Q: The target is lipoxygenase homology domain-containing protein 1-like isoform X1 from Physella acuta.

Target sequence: MSYVTVFGLLCLAVSIQTELTTKTPYIITVKTGTKFAAGTDATVFMKLNGLKGTTSKVVIEDKNATYFEMNCADHFIIMDDDVGQITSIEIGHDNSGIGPGWFLDNVEVAQVIGVYDNITEVPSLIKTRFDLQEWIPKDEKSKKLVKIITATSTETKPI

Starting antibody Fv, numbered sequentially along each chain: VH: QVQLVQSGAEVKKPGSSVKVSCKTSGGSFLLYYINWVRQAPGQGPEWMGRVLPVLDDTNYAQKFQGRITITADKSTSTAYMELSSLTSEDTAIYYCARAPINRSRDALDYWGQGTLVTVSS VL: QSVLTQPPSASGTPGQRVTISCSGSSSNIGSSYVNWYQHLPGTAPKLLMSSNDKRPSGVPARFSGSKSGTSASLAISGLRSEDEADYYCASADISIDSLVFGGGTKLTVL

Structure prediction before any mutation:
């Protein structure tokens, strides 16, 4: 190992240190369907799969608020690494509570493209639709229930 | 330092419309709901509706369906509430207020100063 | 007719503890967080308490909140003359997809 190699590593390390980690906002809209007893009391979780990677697991858990009621839309925002255009999602529940079965109508994910500040031009959205219109039933063996839903459509529009 | 600054007081005749503006500064405009709440003399506050600017998603109280329009101008960080077919019962102070997206959290953490709208003949 | 029920008035003397109640239903307080607002005449309403019992930055510790079932309570200890204001409870109501408010409590400091 030579001093030249050490100096090269130090210079490279300084250049790497100027690189910033940027989180991207994902605005998620979850629509519970209109079937009898469509809502769920279970803890819901999801992941977003894109061309460049996958988000961290998002867990929806709040004992003081009610989500995922029949015919309701619920909005969530997460901040995570840019995974590129979303191609599929993983969504499910942990089979907890009294009525864990869930009739999921659709999910829509909006990604803000560009820097959300005044440095760039007008930002835009990629909106990706995920239709299910199926039950995510309760699990007879108390295992997590996960559906992988492929994008139904993708639309890019200015904000 | 988040601020919501509303347009000035208005005097309107019955049957007309009013449009109140709410300009935000010092914080995100796109990623917060802008809510509209009014308070008539001697009454409690009444929620009218909201917009989520990033999605242009609106939600209106049933009482105002058909008379209310809430919009967001992202280029100026300004929300608008327009109420049509005014009657004397619409005389109130109109407030804008913001709330975060996540969950059913409905805490209105910053409010505008209020806009008095008086409807009289 | 407000969806949430509050007493129309409350009073106390400086240094005392005062509580303000808020009663709702399973579709609002029973299913959602309760928030409280302080409204001094001539000013904008101020978020006083969020998420049932959380004090926003700048709110004195003598303010506290709680929720049980379909009811909530705001408590003010060490009452001061500047606490004289209108107080409103609020919650989401999932049955109508709206925010709902109490009729307000006028607090007088004697």
């Amino acid at each position: 190992m030579s001093y030249v190699t050490v100096f090269g590593l130090l210079c490279l390390a300084v250049s790497i240190q100027t690189e910033l980690t940027t989180k991207t906002p994902y605005i998620i809209t979850v629509k519970t369907g209109t079937k009898f007893a469509a809502g769920t009391d279970a803890t819901v979780f999801m992941k977003l799969n894109g061309l460049k990677g996958t988000t961290s697991k998002v867990v929806i858990e709040d004992k003081n608020a009610t989500y995922f009621e029949m015919n309701c839309a619920d909005h969530f925002i997460i901040m995570d690494d840019d995974v590129g255009q979303i191609t599929s999602i993983e969504i499910g529940h942990d089979n907890s509570g009294i009525g864990p079965g869930w009739f999921l109508d659709n999910v829509e994910v909006a990604q803000v493209i560009g820097v959300y500040d005044n440095i760039t031009e007008v930002p835009s959205l990629i909106k990706t639709r995920f239709d299910l219109q199926e039950w995510i039933p309760k699990d007879e063996k108390s295992k997590k229930l996960v559906k992988i839903i492929t994008a139904t459509s993708t639309e890019t529009k200015p904000i | 330092q988040v601020q919501l600054v509303q347009s000035g007081a208005e005097v309107k005749k019955p049957g007309s419309s009013v449009k109140v503006s709410c300009k935000t500064s010092g914080g995100s405009f796109l990623l917060y709901y802008i809510n509209w709440v009014r308070q008539a003399p001697g009454q409690g506050p009444e929620w009218m509706g909201r917009v989520l600017p990033v999605l242009d998603d609106t939600n209106y109280a049933q009482k105002f369906q058909g008379r209310i329009t809430i919009t967001a101008d992202k280029s100026t960080s300004t929300a608008y509430m327009e109420l049509s077919s005014l009657t004397s019962e619409d005389t109130a102070i109109y407030y804008c207020a913001r709330a975060p997206i996540n969950r059913s959290r409905d805490a209105l953490d910053y409010w505008g100063q209020g806009t008095l709208v008086t409807v009289s003949s | 007719q407000s969806v949430l029920t509050q007493p129309p008035s409350a009073s106390g003397t400086p240094g005392q503890r005062v509580t303000i109640s808020c009663s709702g239903s399973s579709s609002n307080i029973g299913s959602s967080y309760v928030n409280w607002y302080q409204h001094l005449p001539g000013t904008a309403p101020k978020l006083l308490m969020s998420s049932n019992d959380k004090r926003p930055s700048g709110v004195p510790a003598r303010f506290s909140g709680s929720k049980s079932g379909t009811s909530a309570s705001l408590a003010i200890s060490g009452l001061r003359s500047e606490d004289e204001a209108d107080y409103y409870c609020a919650s989401a109501d999932i049955s109508i997809d709206s925010l709902v408010f109490g009729g307000g409590t006028k607090l007088t400091v004697l």

A: All structures and outcomes here are computed predictions, untested by experiment.

Q: For binding, is the VL S31->R plus VL Y33->F variant an upgrade or a downgrade?

A: A predicted upgrade. VL 31 trades a backbone hydrogen bond with target T66 for salt bridges to D41 and E69. VL 33, without its hydroxyl, loses target D62 and A65 but keeps N64, and the pose shifts. Charge pairing may outweigh those losses, though neither edit is isolated. Both enter the parent sequence.

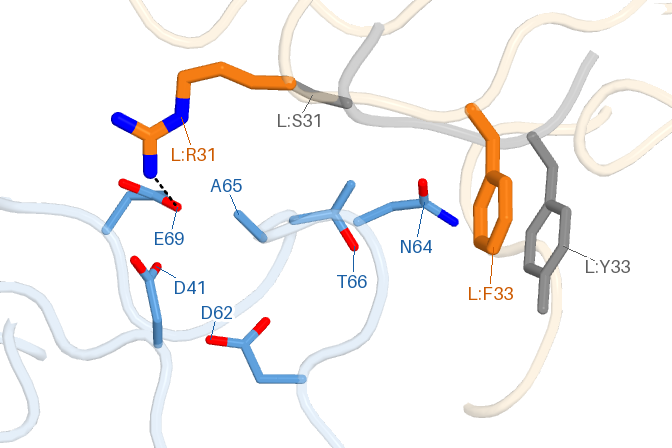
VL S31->R and Y33->F, old side chains gray and new orange, with target D41, D62, N64 and E69 in blue. Each close-up shows one of several predicted models, with close polar atoms joined by dashes; the text follows the consensus of the predictions, so the two can differ.

Q: Rate VH L55->I plus VH N102->E as positive, negative, or null for affinity.

A: Strongly negative, the predictions say. VH 55 still meets target I27, but VH 102 loses its hydrogen bonds to target Y67 and I77 and only grazes Y67. The longer, charged glutamate may fit poorly there.

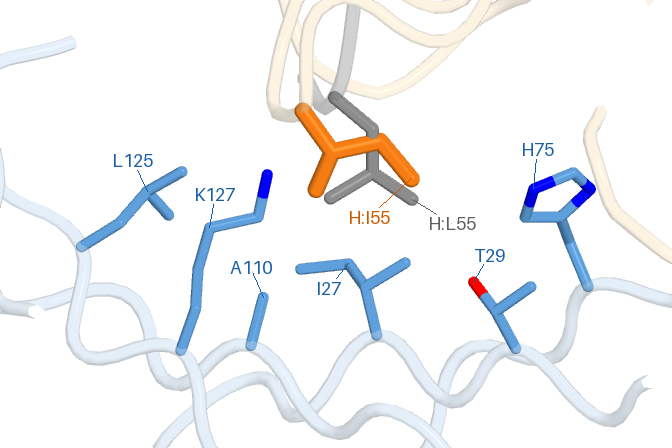
VH L55->I near target I27, T29 and H75.

Q: Are VH L52->Y, VH V54->W and VL D97->L likely to strengthen binding?

A: No, they are predicted to weaken it greatly. In the parent sequence, VH L52 touches target H75, VH V54 touches target I27, and VL D97 has no stable partner. Two large rings may crowd the site, but the variant cannot be placed reliably.

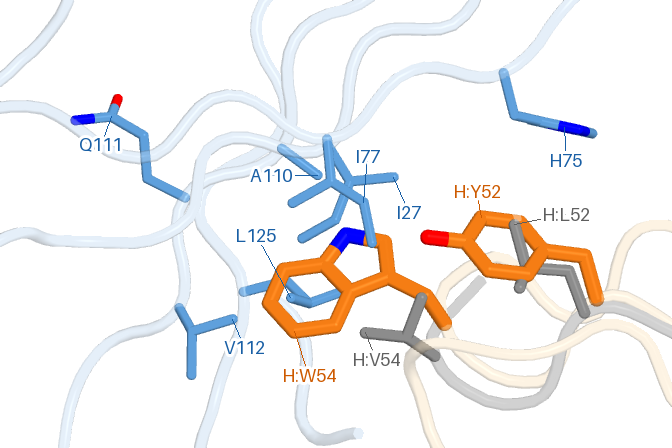
VH V54->W and L52->Y overlaid on the parent pose, with target I27, H75 and I77.

Q: Rate VH L31->V plus VH R105->Q: helps, hurts, or neutral?

A: Hurts, as modelled. The shorter VH V31 keeps target I77 but no longer reaches I27. VH 105 gives up a salt bridge to target D74, a hydrogen bond to the T66 backbone and contact with Y67. Either edit could be responsible.

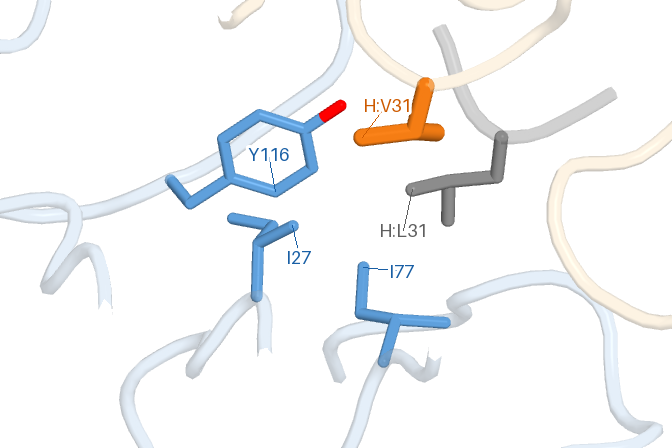
VH L31->V beside target I27, I77 and Y116.

Q: Is VH Y33->F with VH L55->R an upgrade or a downgrade?

A: A large predicted downgrade, with no dependable pose. Phenylalanine cannot make VH Y33's hydrogen bond to target H75, and arginine brings charge where VH L55 lies against hydrophobic target I27. Both are plausible costs.

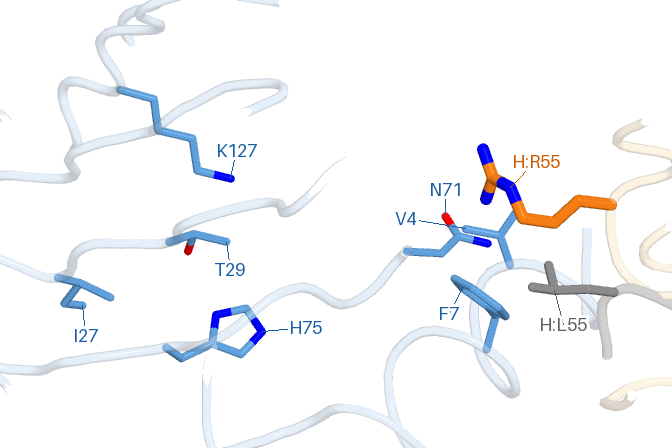
VH L55->R with target I27, T29, H75 and K127.

Q: Are VH L30->S, VH Y33->F and VL R31->D together positive, negative, or null for affinity?

A: Negative, by prediction. VH 30 loses target Y116, and VH F33 touches target H75 without the hydrogen bond. VL 31 exchanges its salt bridges for a negative charge near target E69, which probably repels it.

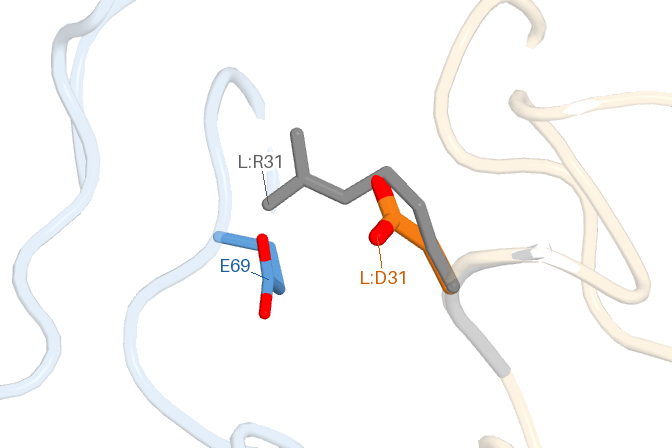
VL R31->D near target E69, with the parent binder overlaid on the new pose.

Q: Is VH L30->Y plus VH R105->M likely to strengthen binding?

A: No, much weaker binding is expected. VH 30 moves from target Y116 to P123 and I159, while VH M105 holds none of arginine's contacts with target T66, Y67 and D74. Like glutamine earlier, methionine lacks the charge to pair with D74, which may contribute.

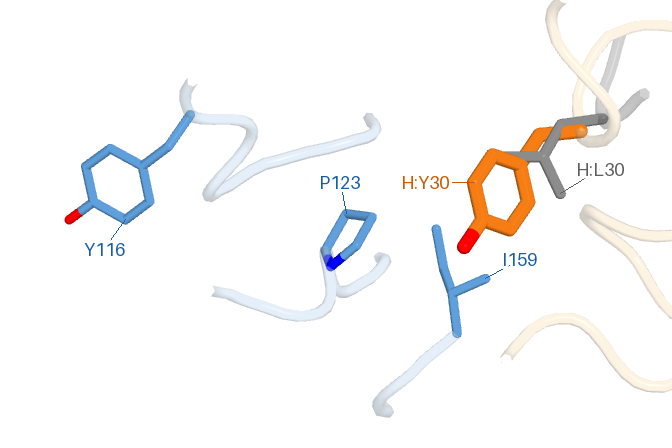
VH L30->Y with target Y116, P123 and I159.

Q: Rate VH L52->Y plus VL I94->L: helps, hurts, or neutral?

A: Hurts, in the prediction. VH 52 keeps target H75 and adds I27, and VL 94 goes from brushing target E69 to resting against T66 and E69. These gains do not explain the result.

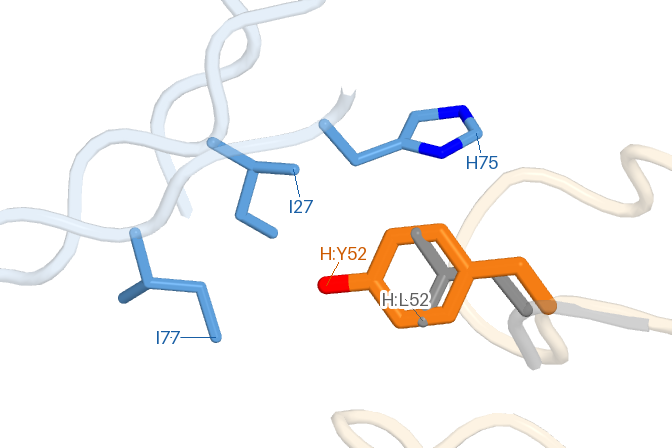
VH L52->Y beside target I27, H75 and I77.

Q: Is the variant with VH L30->P, VH Y33->D and VL F33->I an upgrade or a downgrade?

A: A steep computed downgrade. The replaced residues contact target Y116, H75 and N64, respectively, and the new arrangement is uncertain. Removing both rings may cost contact surface, and proline may distort the first VH loop.

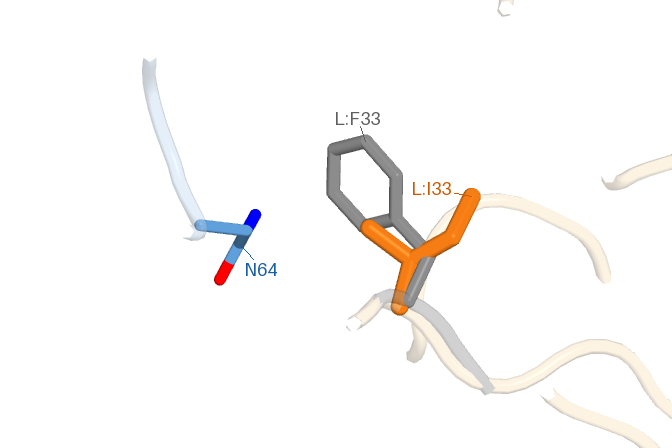
VL F33->I overlaid on the parent pose, near target N64.

Q: Rate VH I101->S plus VL F33->Y as positive, negative, or null for affinity.

A: Negative, as predicted. VL Y33 hydrogen-bonds to target D62 and the N64 backbone, but the small, polar VH S101 loses target H75, F76 and I77. Neighboring VH N102 also loses its hydrogen bonds as the pose shifts. The lost hydrophobic contact probably outweighs the gain.

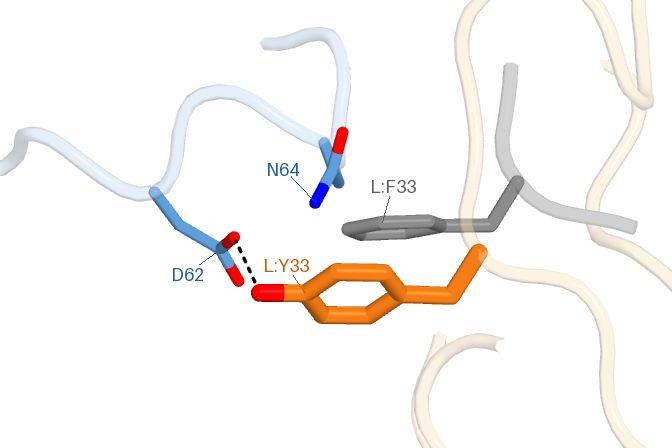
VL F33->Y with target D62 and N64.

Q: Are VH Y33->R, VH L55->W and VH D57->N likely to strengthen binding?

A: No, predicted binding falls sharply. VH Y33 and D57 both hydrogen-bond to target H75 in the parent sequence, and VH L55 meets target I27. Changing charge and bulk together may disrupt this cluster, although no trustworthy pose shows how.

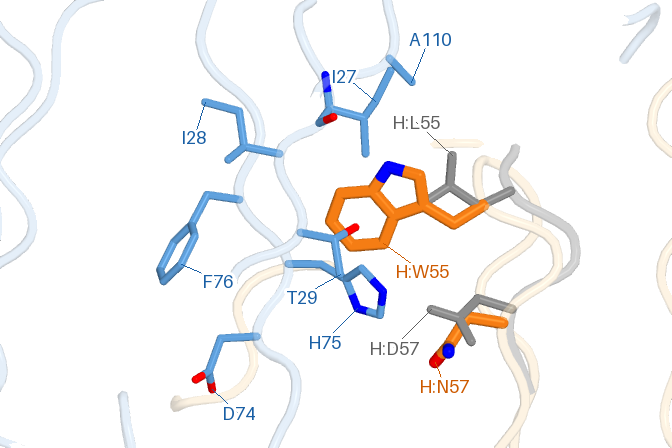
VH L55->W and D57->N overlaid on the parent pose, with target I27, T29 and H75.

Q: Rate VH L31->Y, VH R103->H and VL F33->Y together: helps, hurts, or neutral?

A: Helps, as modelled. VH Y31 keeps target I27 and I77 and extends to P25 and V112, a hydrophobic patch that seems to suit a broad ring. VL Y33 adds hydrogen bonds to target D62 and the N64 backbone. VH 103 has no lasting contact before or after. The credit cannot be divided, and all three edits join the parent sequence.

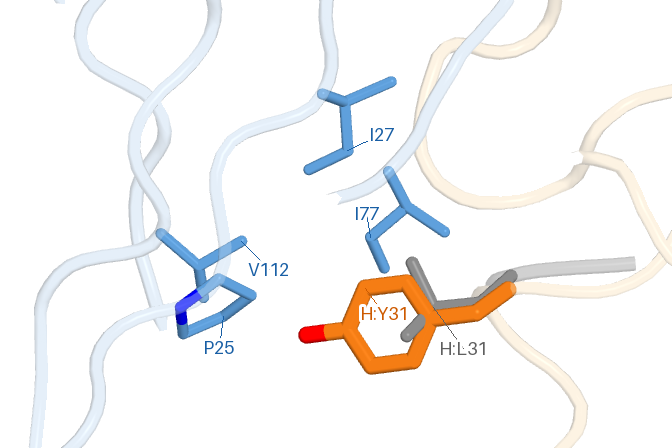
VH L31->Y with target P25, I27, I77 and V112.

Q: Is VH Y33->K plus VH N102->Y an upgrade or a downgrade?

A: An expected downgrade. VH 33 loses target H75, as do VH L52 and D57. VH Y102 keeps target I77 and adds F76, but drops the hydrogen bond to Y67. The looser hold on H75 is a plausible cause.

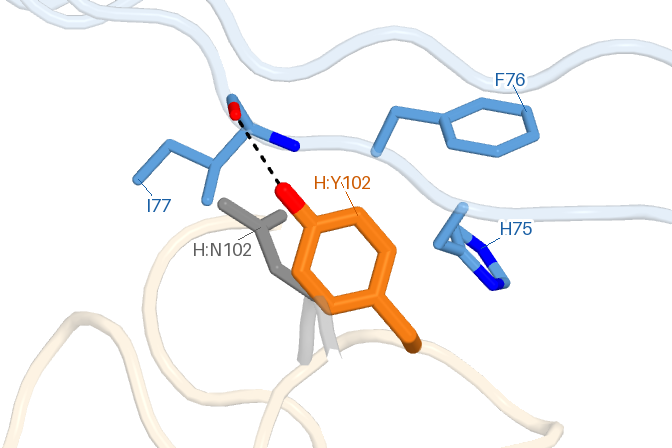
VH N102->Y near target H75, F76 and I77, with the parent binder overlaid on the new pose.

Q: Are VH D57->G, VL S32->T and VL Y33->W positive, negative, or null for affinity?

A: Strongly negative by prediction, with the pose unresolved. Glycine removes the VH side chain that meets target H75, and tryptophan lacks the hydroxyl VL Y33 offers target D62, so either may matter. VL S32 only skims target N64 and T66 to begin with.

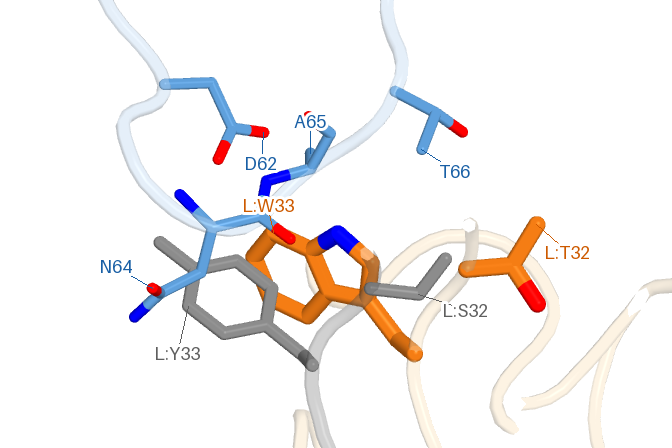
VL Y33->W and S32->T overlaid on the parent pose, with target D62, N64 and T66.

Q: Are VH D57->Q, VH I101->Y and VH R105->N likely to strengthen binding?

A: No, they are expected to weaken it severely. The edits replace the partners of target H75, of F76 and I77, and of T66, Y67 and D74, respectively. Lost charges and a bulkier VH 101 could both contribute, but the new contacts cannot be determined.

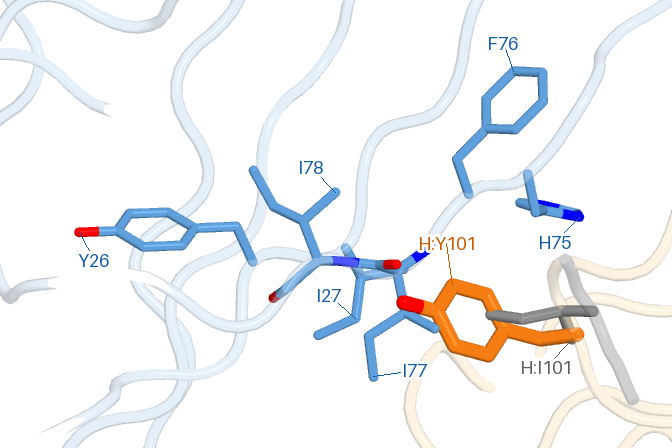
VH I101->Y overlaid on the parent pose, with target H75, F76 and I77.

Q: Rate VH Y31->M, VH D57->P and VL R31->D: helps, hurts, or neutral?

A: Hurts badly, as computed, and no reliable placement emerges. The variant removes the ring over the target's I27 patch, a hydrogen-bond partner of target H75 and the salt bridge to target E69. Any of these might explain it.

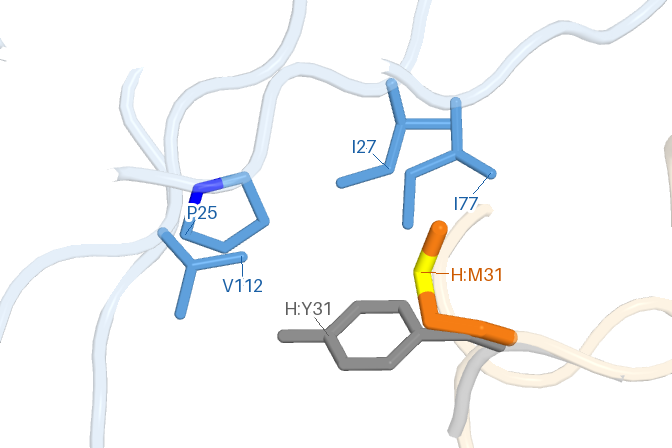
VH Y31->M overlaid on the parent pose, with target P25, I27, I77 and V112.

Q: Which design is best overall?

A: The one carrying VH L31->Y, VH R103->H and VL S31->R, with VL 33 back to its original tyrosine. It is predicted to bind better than the start, with moderate confidence in the interface.

Its sequence: VH: QVQLVQSGAEVKKPGSSVKVSCKTSGGSFLYYYINWVRQAPGQGPEWMGRVLPVLDDTNYAQKFQGRITITADKSTSTAYMELSSLTSEDTAIYYCARAPINHSRDALDYWGQGTLVTVSS VL: QSVLTQPPSASGTPGQRVTISCSGSSSNIGRSYVNWYQHLPGTAPKLLMSSNDKRPSGVPARFSGSKSGTSASLAISGLRSEDEADYYCASADISIDSLVFGGGTKLTVL

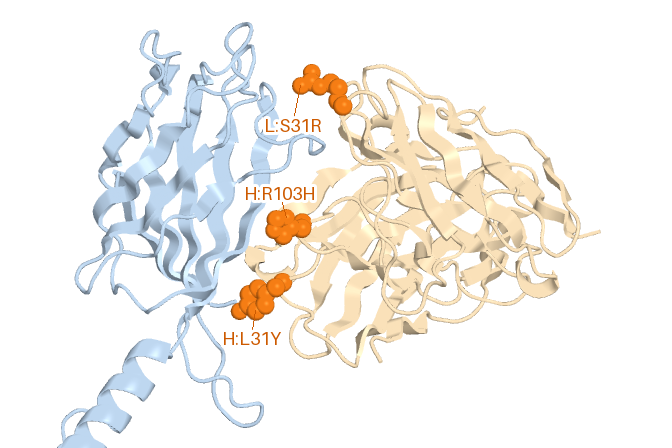
The final complex, target pale blue and binder pale orange, with side chains that differ from the start as orange spheres.

Q: What does this target want from a binder?

A: On the target's strands, the predictions favor hydrophobic cover: an aromatic VH 31 over P25, I27, I77 and V112, aliphatic VH V54 and L55 at I27, and VH I101 at F76 and I77. Target H75 appears best served by VH L52 alongside hydrogen bonds from VH Y33 and D57, while the small amide residue VH N102 links target Y67 and I77.

For the target's acidic residues, they favor arginine at VH 105 for D74, arginine at VL 31 for E69, and tyrosine at VL 33 for D62, though phenylalanine is tolerated there.

They disfavor variants that make VL 31 acidic, neutralize VH 105, replace VH I101 or N102, disturb the partners of target H75, or put large side chains at VH 52, 54 or 55. Since every variant combines edits, each preference for a single position remains an inference.